Fitting a nanobody to a PRC-barrel protein

How does a binder grip a surface that water already suits? This site, on a PRC-barrel domain containing protein from Halobacteriales, is made of strands and loops rich in acidic and polar residues, with little greasy surface to bury. Any polar group that the binder covers gives up water and needs a new partner.

The target sequence: MAEPITEADQGKQVVGQDGESIGTIMKVDQGVAHVNLDSDLPESVKQRFDWGDQDDYTLQETDVESVTDNEVVISPGRE

The starting nanobody (VHH): QVQLQESGGGLVQPGGSLRLSCAASGSFFRINLSGWYRQAPGKQREQVATIMDDGNIKYADSVKGRFTISRDNAKNTVYLQMNSLKPEDTAVYYCNANYTLLSGRNYASWGQGTQVTVSS

Backbone model:
Amino acid sequence: MAEPITEADQGKQVVGQDGESIGTIMKVDQGVAHVNLDSDLPESVKQRFDWGDQDDYTLQETDVESVTDNEVVISPGRE
Amino acid sequence: QVQLQESGGGLVQPGGSLRLSCAASGSFFRINLSGWYRQAPGKQREQVATIMDDGNIKYADSVKGRFTISRDNAKNTVYLQMNSLKPEDTAVYYCNANYTLLSGRNYASWGQGTQVTVSS
């Protein structure tokens, strides 16, 4: 059962389901998580998660597969 | 863009101390959040300590009272003072920085890691 994202999750690594590094939770405002993508994230990975070239990347609750003590694991986006 | 270099790892006995440094370099950036993370073999990378540009500091429960994060903004360097080290602190320690470039874009970068080994 996935837990909601809170301010306690700021700083956690964001990973895909295979453990690949995606980015870091920079800020959580009222349940909305803002993610800084890894600077070396390949464009093909951004496309797999349906993320365009944006200044601000947010996670909705439906994007989140799980929140652990260490990581936020995200779904693969559009299948 | 922003490159991070960790240093200060090594082999120490239980109860010993180490100080890790993470220097950030690059053109025209401003760090918003920095942190130390660690990964032991077969385990997930875990958040150890973070420091935000507003001065907010967070520690993992397992290191509270033993580790201290600090920074020197003039050198774009973040430090982790590790005291009272235990064998379970053995891991590769990575620094992470979240930053804004002159363009206004935000990114995160990771260092390559520095090994800390605590054994008798």
């Amino acid at each position: 059962m996935a837990e909601p994202i809170t301010e306690a999750d700021q700083g956690k690594q964001v990973v895909g389901q295979d453990g690949e590094s995606i980015g870091t939770i920079m800020k959580v405002d009222q349940g909305v998580a803002h993610v800084n993508l890894d600077s070396d994230l390949p464009e093909s990975v951004k496309q797999r998660f349906d993320w365009g070239d944006q200044d601000d990347y947010t996670l909705q609750e439906t994007d989140v597969e799980s929140v652990t003590d260490n990581e936020v694991v995200i779904s693969p986006g559009r299948e | 863009q922003v490159q991070l270099q960790e240093s200060g790892g090594g082999l120490v006995q239980p109860g010993g101390s180490l100080r890790l440094s993470c220097a950030a370099s690059g053109s025209f950036f401003r760090i918003n959040l920095s942190g130390w993370y660690r990964q032991a073999p077969g385990k997930q990378r875990e958040q150890v300590a973070t420091i935000m540009d507003d001065g907010n500091i967070k520690y993992a429960d397992s290191v509270k009272g033993r580790f201290t994060i600090s920074r020197d903004n003039a050198k774009n360097t973040v430090y982790l003072q590790m005291n009272s080290l235990k064998p379970e602190d053995t891991a590769v320690y990575y620094c992470n920085a979240n930053y804004t470039l002159l363009s206004g874009r935000n990114y995160a970068s990771w260092g390559q890691g520095t090994q800390v080994t605590v054994s008798s």

All structures and binding effects here come from prediction, not measurement. Numbering runs sequentially along each chain, without an antibody scheme. Every substitution is in the binder, and each mutant is built from and compared with the incumbent, the best design so far.

Is the predicted effect of p.Tyr107Arg with p.Ala108Gln enhancing, neutral or detrimental?

Result: Detrimental. In the incumbent's CDR3 loop, Tyr107 rests against target Ser39, while Ala108 touches target Asn36 and forms backbone hydrogen bonds with target Leu37 and Ser39. The mutant has no reliable binding pose. Glutamine may crowd that close backbone pairing, but the two substitutions cannot be judged separately.

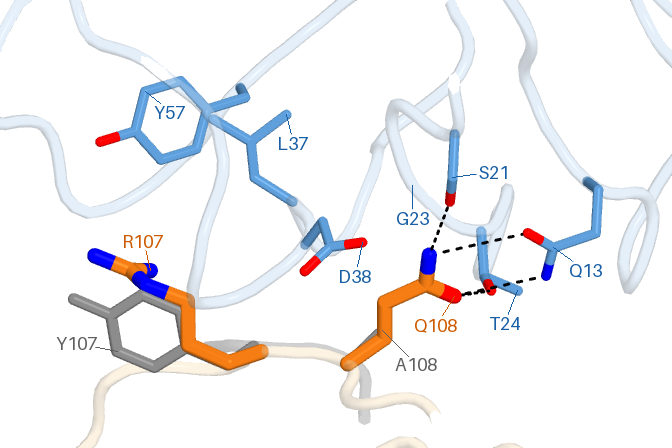
Binder p.Ala108Gln and p.Tyr107Arg near target Thr24, Leu37 and Asp38, with old side chains gray, new ones orange and target residues blue. These views use one predicted model apiece and draw its polar contacts as dashes; the discussion ignores those that don't recur across predictions.

Would p.Arg105Val with p.Ala108Tyr be a gain or a loss for modelled binding?

Result: A large loss. Binder Arg105, also in CDR3, forms salt bridges with target Asp53 and Asp55. Valine cannot make these, and tyrosine brings a bulky ring to the backbone pairing. Either could explain why no convincing complex emerges.

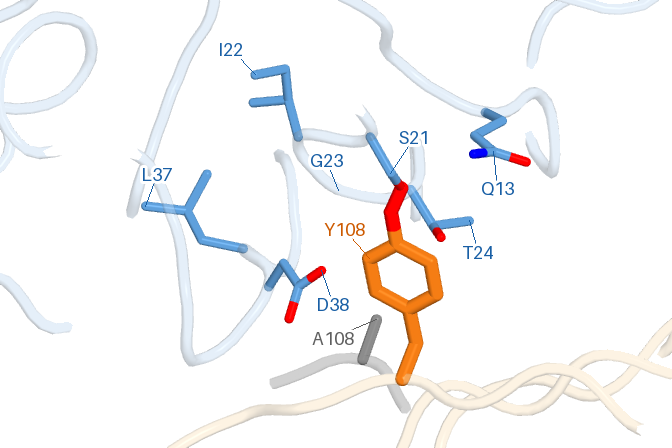
Binder p.Ala108Tyr beside target Gln13, Thr24, Leu37 and Asp38.

What is p.Ala108Leu alone likely to do to predicted binding?

Result: Likely diminish it. This single change leaves the binder without a dependable pose. Backbones must approach closely to hydrogen-bond, so leucine probably needs more room than alanine's methyl group occupies beside target Asn36.

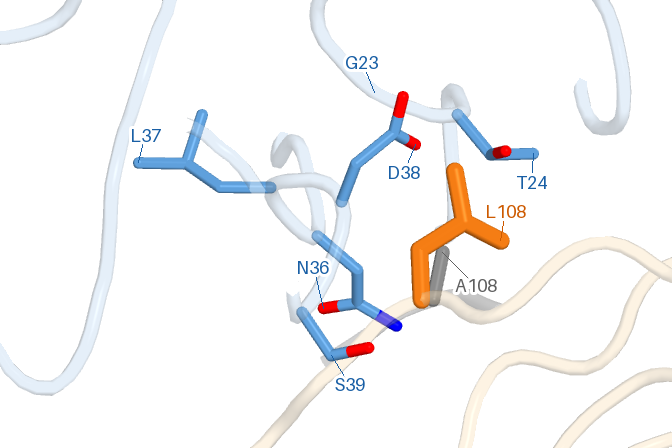
Binder p.Ala108Leu, overlaid on the incumbent's pose, near target Thr24, Asn36 and Leu37.

What is the net computed effect when the incumbent takes the shorter p.Ala108Val?

Result: A large net loss in binding, with no trustworthy pose. Valine is smaller than leucine but branches at its first side-chain carbon. That may put bulk just where the binder's backbone meets target Leu37 and Ser39.

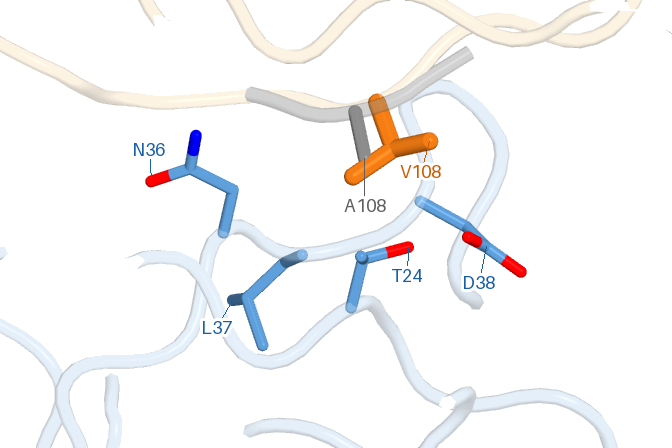
Binder p.Ala108Val among target Thr24, Asn36, Leu37 and Asp38.

By the best estimate, does p.Asn96Ile with p.Tyr107Asp strengthen, weaken or preserve binding?

Result: Weakens it greatly, by this prediction, and the binder's placement becomes uncertain. Isoleucine cannot replace the hydrogen bond from CDR3 Asn96 to target Thr24. Aspartate trades the ring lying against target Ser39 for a negative charge near an acidic surface. Both are plausible costs.

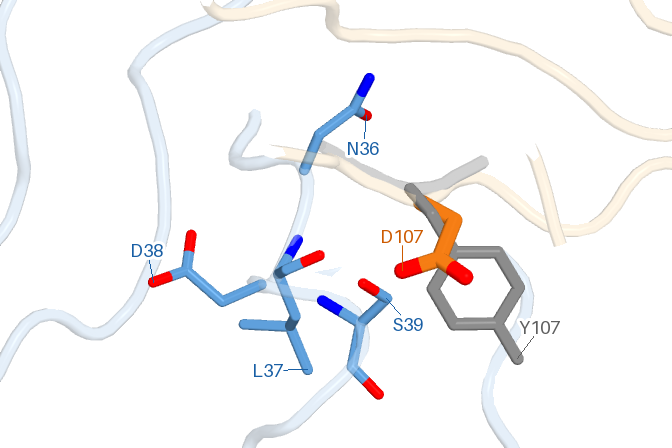
Binder p.Tyr107Asp near target Asn36, Leu37, Asp38 and Ser39.

How should the predicted effect of p.Asn32Ile be classed: enhancing, neutral or detrimental?

Result: Detrimental. Binder Asn32, in CDR1, lies against target Met26, and a hydrophobic replacement might seem a natural partner for methionine. Yet the mutant finds no credible pose, which the original contact does not explain.

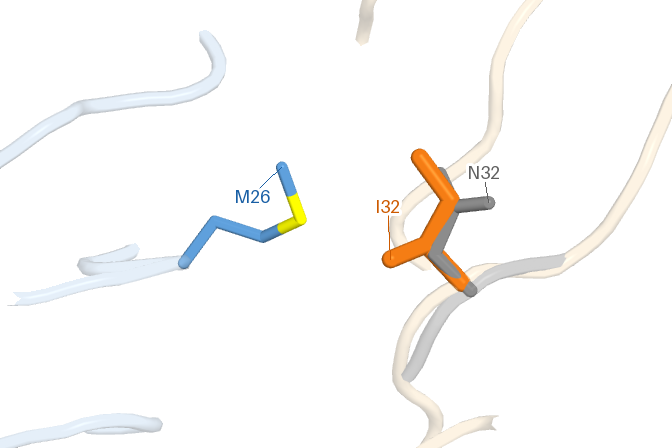
Binder p.Asn32Ile beside target Met26.

Is p.Ala108Gly expected to be a gain or a loss for binding?

Result: A loss, and the pose is unresolved. Glycine can still make backbone hydrogen bonds, but it lacks the methyl group near target Asn36 and makes the chain more flexible. With both smaller and larger residues faring worse, alanine appears to fill a tight space while steadying the loop.

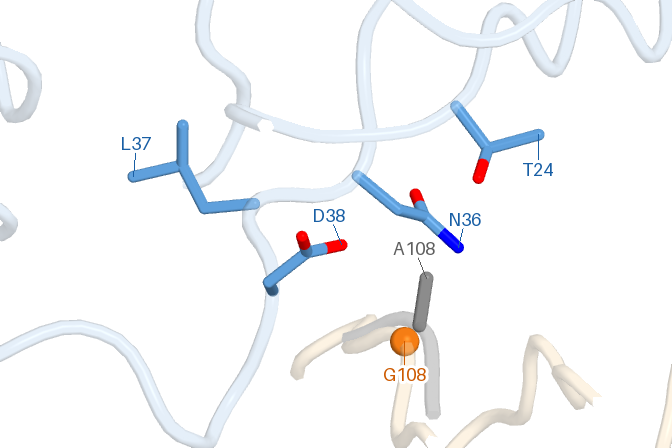
Binder p.Ala108Gly with target Thr24, Asn36, Leu37 and Asp38.

What is p.Arg105Trp likely to do to binding in the model?

Result: Likely diminish it. The tryptophan lies across target Asp53, Gln54 and Asp55, but both of arginine's salt bridges are gone. Covering this acidic loop with a neutral ring seems a poor exchange for pairing its charges.

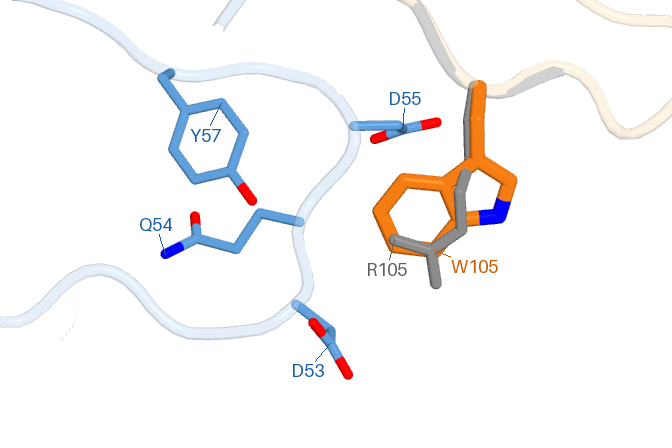
Binder p.Arg105Trp against target Asp53, Gln54, Asp55 and Tyr57.

What net effect is predicted when the incumbent is altered by p.Arg105Lys?

Result: A net gain in binding. Lysine keeps the salt bridges to target Asp53 and Asp55, though it loses arginine's packing against Asp53. Its compact charged tip may sit more easily between the carboxylates, but the contacts do not establish why it does better. This mutant becomes the incumbent.

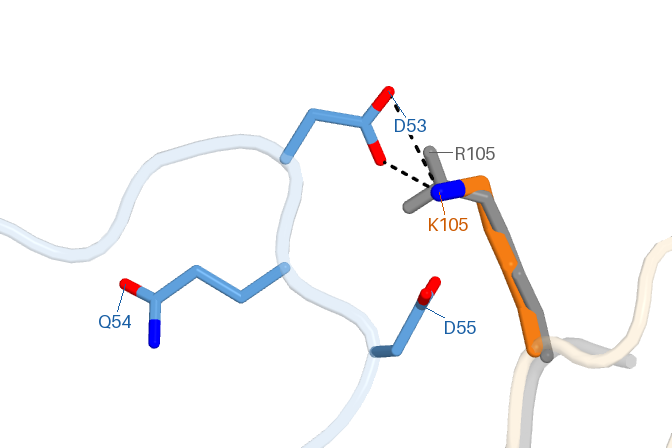
Binder p.Arg105Lys facing target Asp53, Gln54 and Asp55.

Would you estimate that p.Lys105His strengthens, weakens or preserves binding?

Result: Weakens it, by the computed estimate. Histidine only grazes target Asp53, Gln54 and Asp55, and forms neither of lysine's salt bridges. It is shorter and mostly uncharged at neutral pH, which suggests that this position needs both reach and positive charge. Lys105 stays.

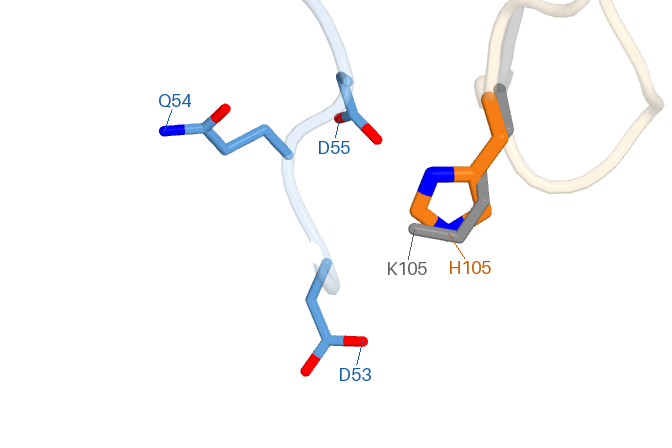
Binder p.Lys105His near target Asp53, Gln54 and Asp55.

Is p.Lys58Arg enhancing, neutral or detrimental for predicted affinity?

Result: Neutral. The incumbent's Lys58, in CDR2, donates hydrogen bonds to the backbone of target Ala8 and Gln10. Arginine bonds to the backbone of target Glu7 instead, and binder Glu46 gains a contact with target Asn70. Either long, positive donor seems to serve, and lysine is retained.

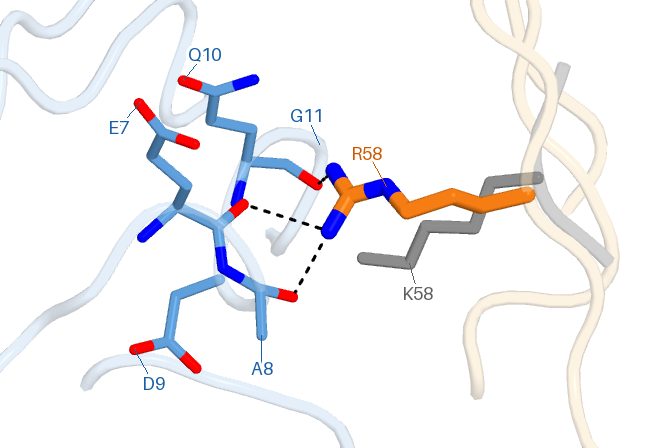
Binder p.Lys58Arg alongside target Glu7, Ala8 and Gln10.

Would p.Lys58Glu be a predicted gain or loss for binding?

Result: A large loss, with no well-defined complex. Glutamate cannot donate hydrogen bonds to the backbone carbonyls of target Ala8 and Gln10. It also brings negative charge toward target Glu7 and Asp9, so repulsion may add to the cost.

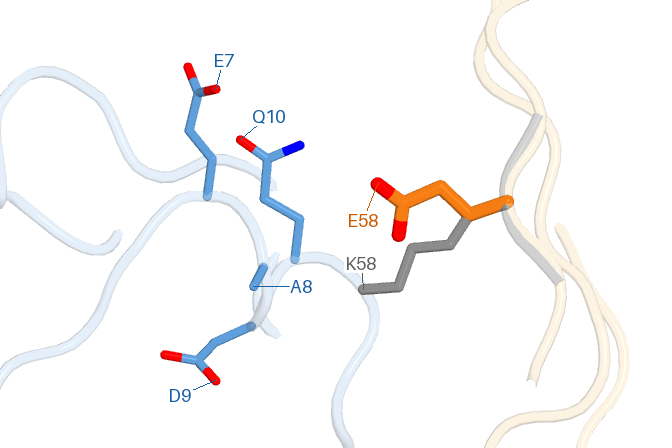
Binder p.Lys58Glu, overlaid on the incumbent's pose, near target Glu7, Ala8, Asp9 and Gln10.

What are p.Leu33Ala and p.Tyr99Lys together likely to do to modelled binding?

Result: Likely diminish it sharply. In the incumbent, CDR1 Leu33 presses against target Met26, and CDR3 Tyr99 hydrogen-bonds to target Ser39. Alanine shortens the hydrophobic side chain, while lysine changes the shape and charge of the hydrogen-bonding one. The mutant cannot be placed reliably, and neither change can be singled out.

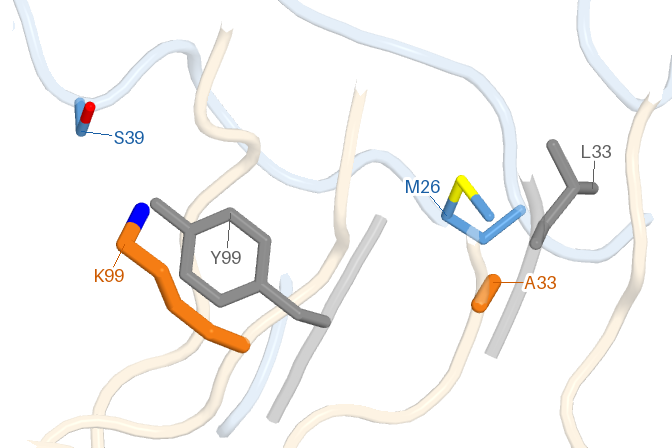
Binder p.Leu33Ala and p.Tyr99Lys with target Met26 and Ser39.

What is the net effect on predicted binding of p.Leu33Ser alone?

Result: A large net loss, again without a secure pose. Small, polar serine is ill suited to covering target Met26 as leucine does. Because only one residue changes, this points more directly to a need for hydrophobic contact here.

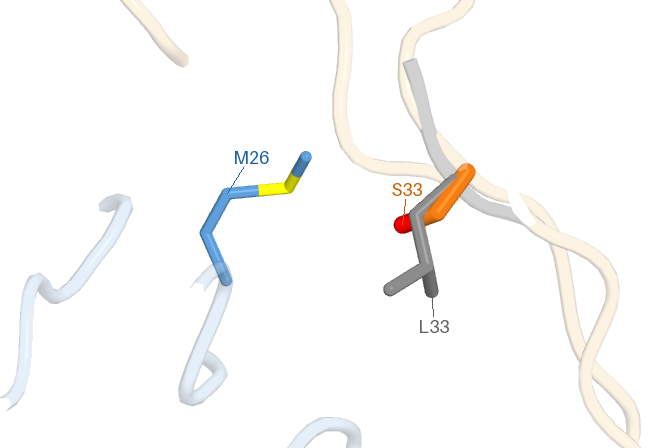
Binder p.Leu33Ser, overlaid on the incumbent's pose, beside target Met26.

On the best estimate, does p.Leu33Met strengthen, weaken or preserve binding?

Result: Strengthens it, by this prediction. Methionine keeps the contact with target Met26, and binder Met52 now joins it there. In the binder's framework, Glu46 meets target Asn70, while Gln44 gains packing against target Thr68 and loses its hydrogen bond to Asn70. A flexible, unbranched side chain may let the whole face settle better. Met33 joins Lys105 in the new incumbent.

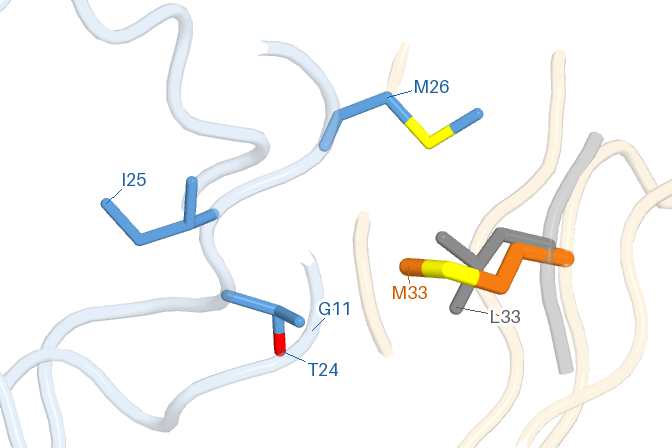
Binder p.Leu33Met near target Gly11, Thr24, Ile25 and Met26.

Is the computed effect of p.Asn32Lys with p.Tyr107Arg enhancing, neutral or detrimental?

Result: Enhancing, and both are carried forward. Arg107 keeps tyrosine's contact with target Ser39, adds a salt bridge to target Asp53 and hydrogen-bonds to the backbone of target Gln54. Lys32 only brushes target Met26, where asparagine packed. Elsewhere, binder Met33 reaches target Gln10, Lys105 leans on target Asp55, and Asn106 pairs backbones with that same aspartate.

Added positive charge plausibly suits this acidic surface, though neither substitution is tested alone. The earlier loss with p.Tyr107Arg may therefore reflect its partner, p.Ala108Gln.

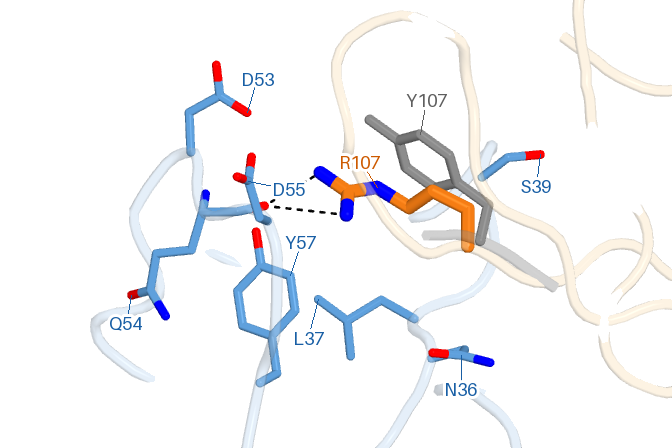
Binder p.Tyr107Arg near target Ser39, Asp53, Gln54 and Asp55.

Would p.Asn96Thr with p.Arg107Lys be a gain or a loss in the prediction?

Result: A large loss, leaving the pose in doubt. Threonine is shorter than asparagine and may miss the hydrogen bond to target Thr24. Lysine retains the charge but may not bridge target Asp53 and the Gln54 backbone as arginine's forked tip can. The cost could lie with either.

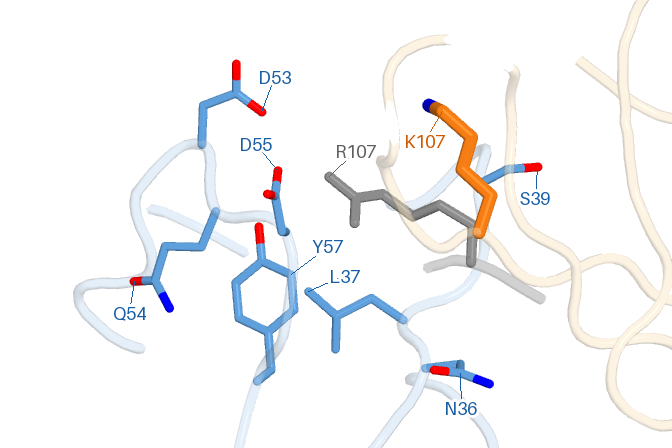
Binder p.Arg107Lys, overlaid on the incumbent's pose, near target Ser39, Asp53 and Gln54.

What is p.Ala108Ile likely to do to predicted binding?

Result: Likely diminish it greatly. No stable placement is found for the mutant. Like valine, isoleucine branches next to the backbone and probably obstructs the pairing with target Leu37 and Ser39, even with the added contacts nearby.

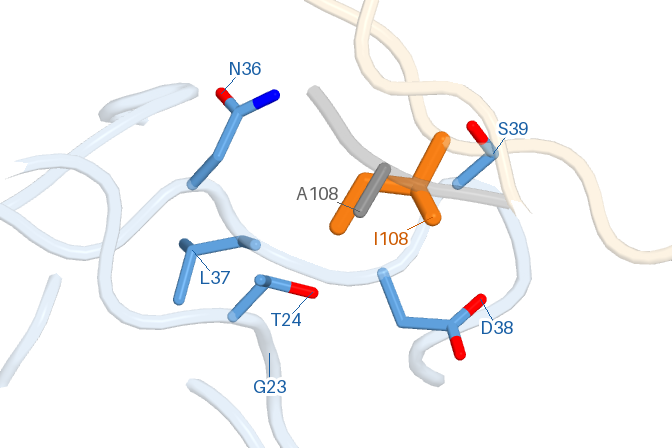
Binder p.Ala108Ile among target Thr24, Asn36, Leu37 and Ser39.

What net effect is expected from p.Met33Tyr combined with p.Lys58Asn?

Result: A large net loss in binding, with no persuasive pose. A rigid ring may not fit where methionine touches target Gln10 and Met26. Asparagine, short and neutral, may fail to reach the backbone of target Ala8 and Gln10. Their separate effects are unknown.

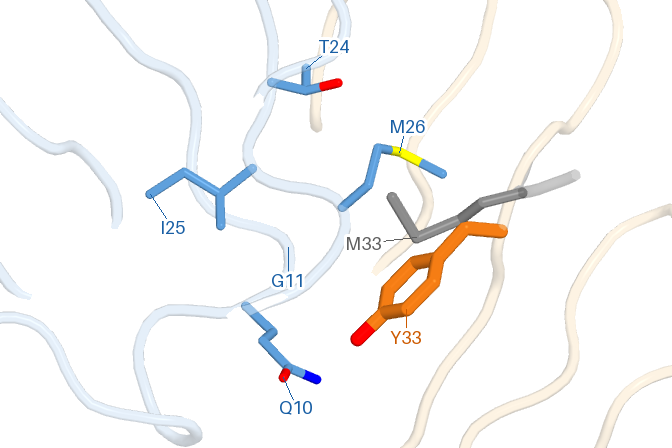
Binder p.Met33Tyr near target Gln10, Gly11, Thr24 and Met26.

The best design overall carries p.Asn32Lys, p.Leu33Met, p.Arg105Lys and p.Tyr107Arg. It is predicted to bind far better than the starting nanobody, and its interface is modelled with confidence.

Its sequence: QVQLQESGGGLVQPGGSLRLSCAASGSFFRIKMSGWYRQAPGKQREQVATIMDDGNIKYADSVKGRFTISRDNAKNTVYLQMNSLKPEDTAVYYCNANYTLLSGKNRASWGQGTQVTVSS

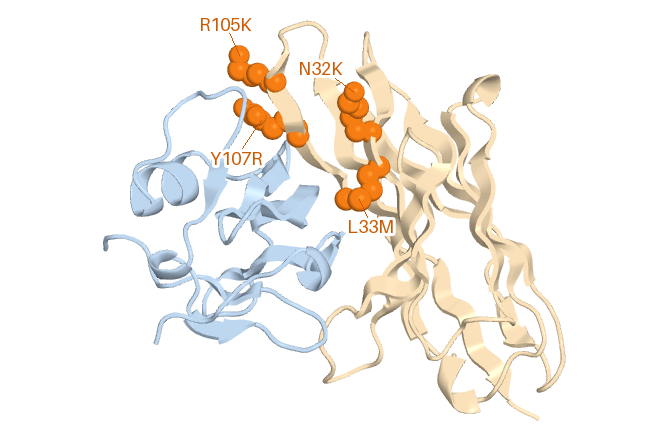
The whole final complex, with the target pale blue, the binder pale orange and the side chains that differ from the start as orange spheres.

What, then, does this target want? The predictions favor long, positive side chains facing its Asp53–Asp55 loop: lysine at binder position 105 and arginine at 107, the latter supported only together with Lys32. They favor alanine at binder 108, where the backbone pairs with target Leu37 and Ser39. Target Met26 is best met by flexible, hydrophobic methionine at binder 33, and the target backbone around Glu7 to Gln10 by lysine or arginine at binder 58.

Polar contacts complete the modelled interface, including binder Asn96 with target Thr24, Asn98 with Asn36, Tyr99 with Ser39, and Trp110 with Asp38, though none of these binder residues is varied alone. The predictions argue against larger residues or glycine at binder 108, neutral rings at 105, negative charge at 58, a small polar residue at 33 and isoleucine at 32.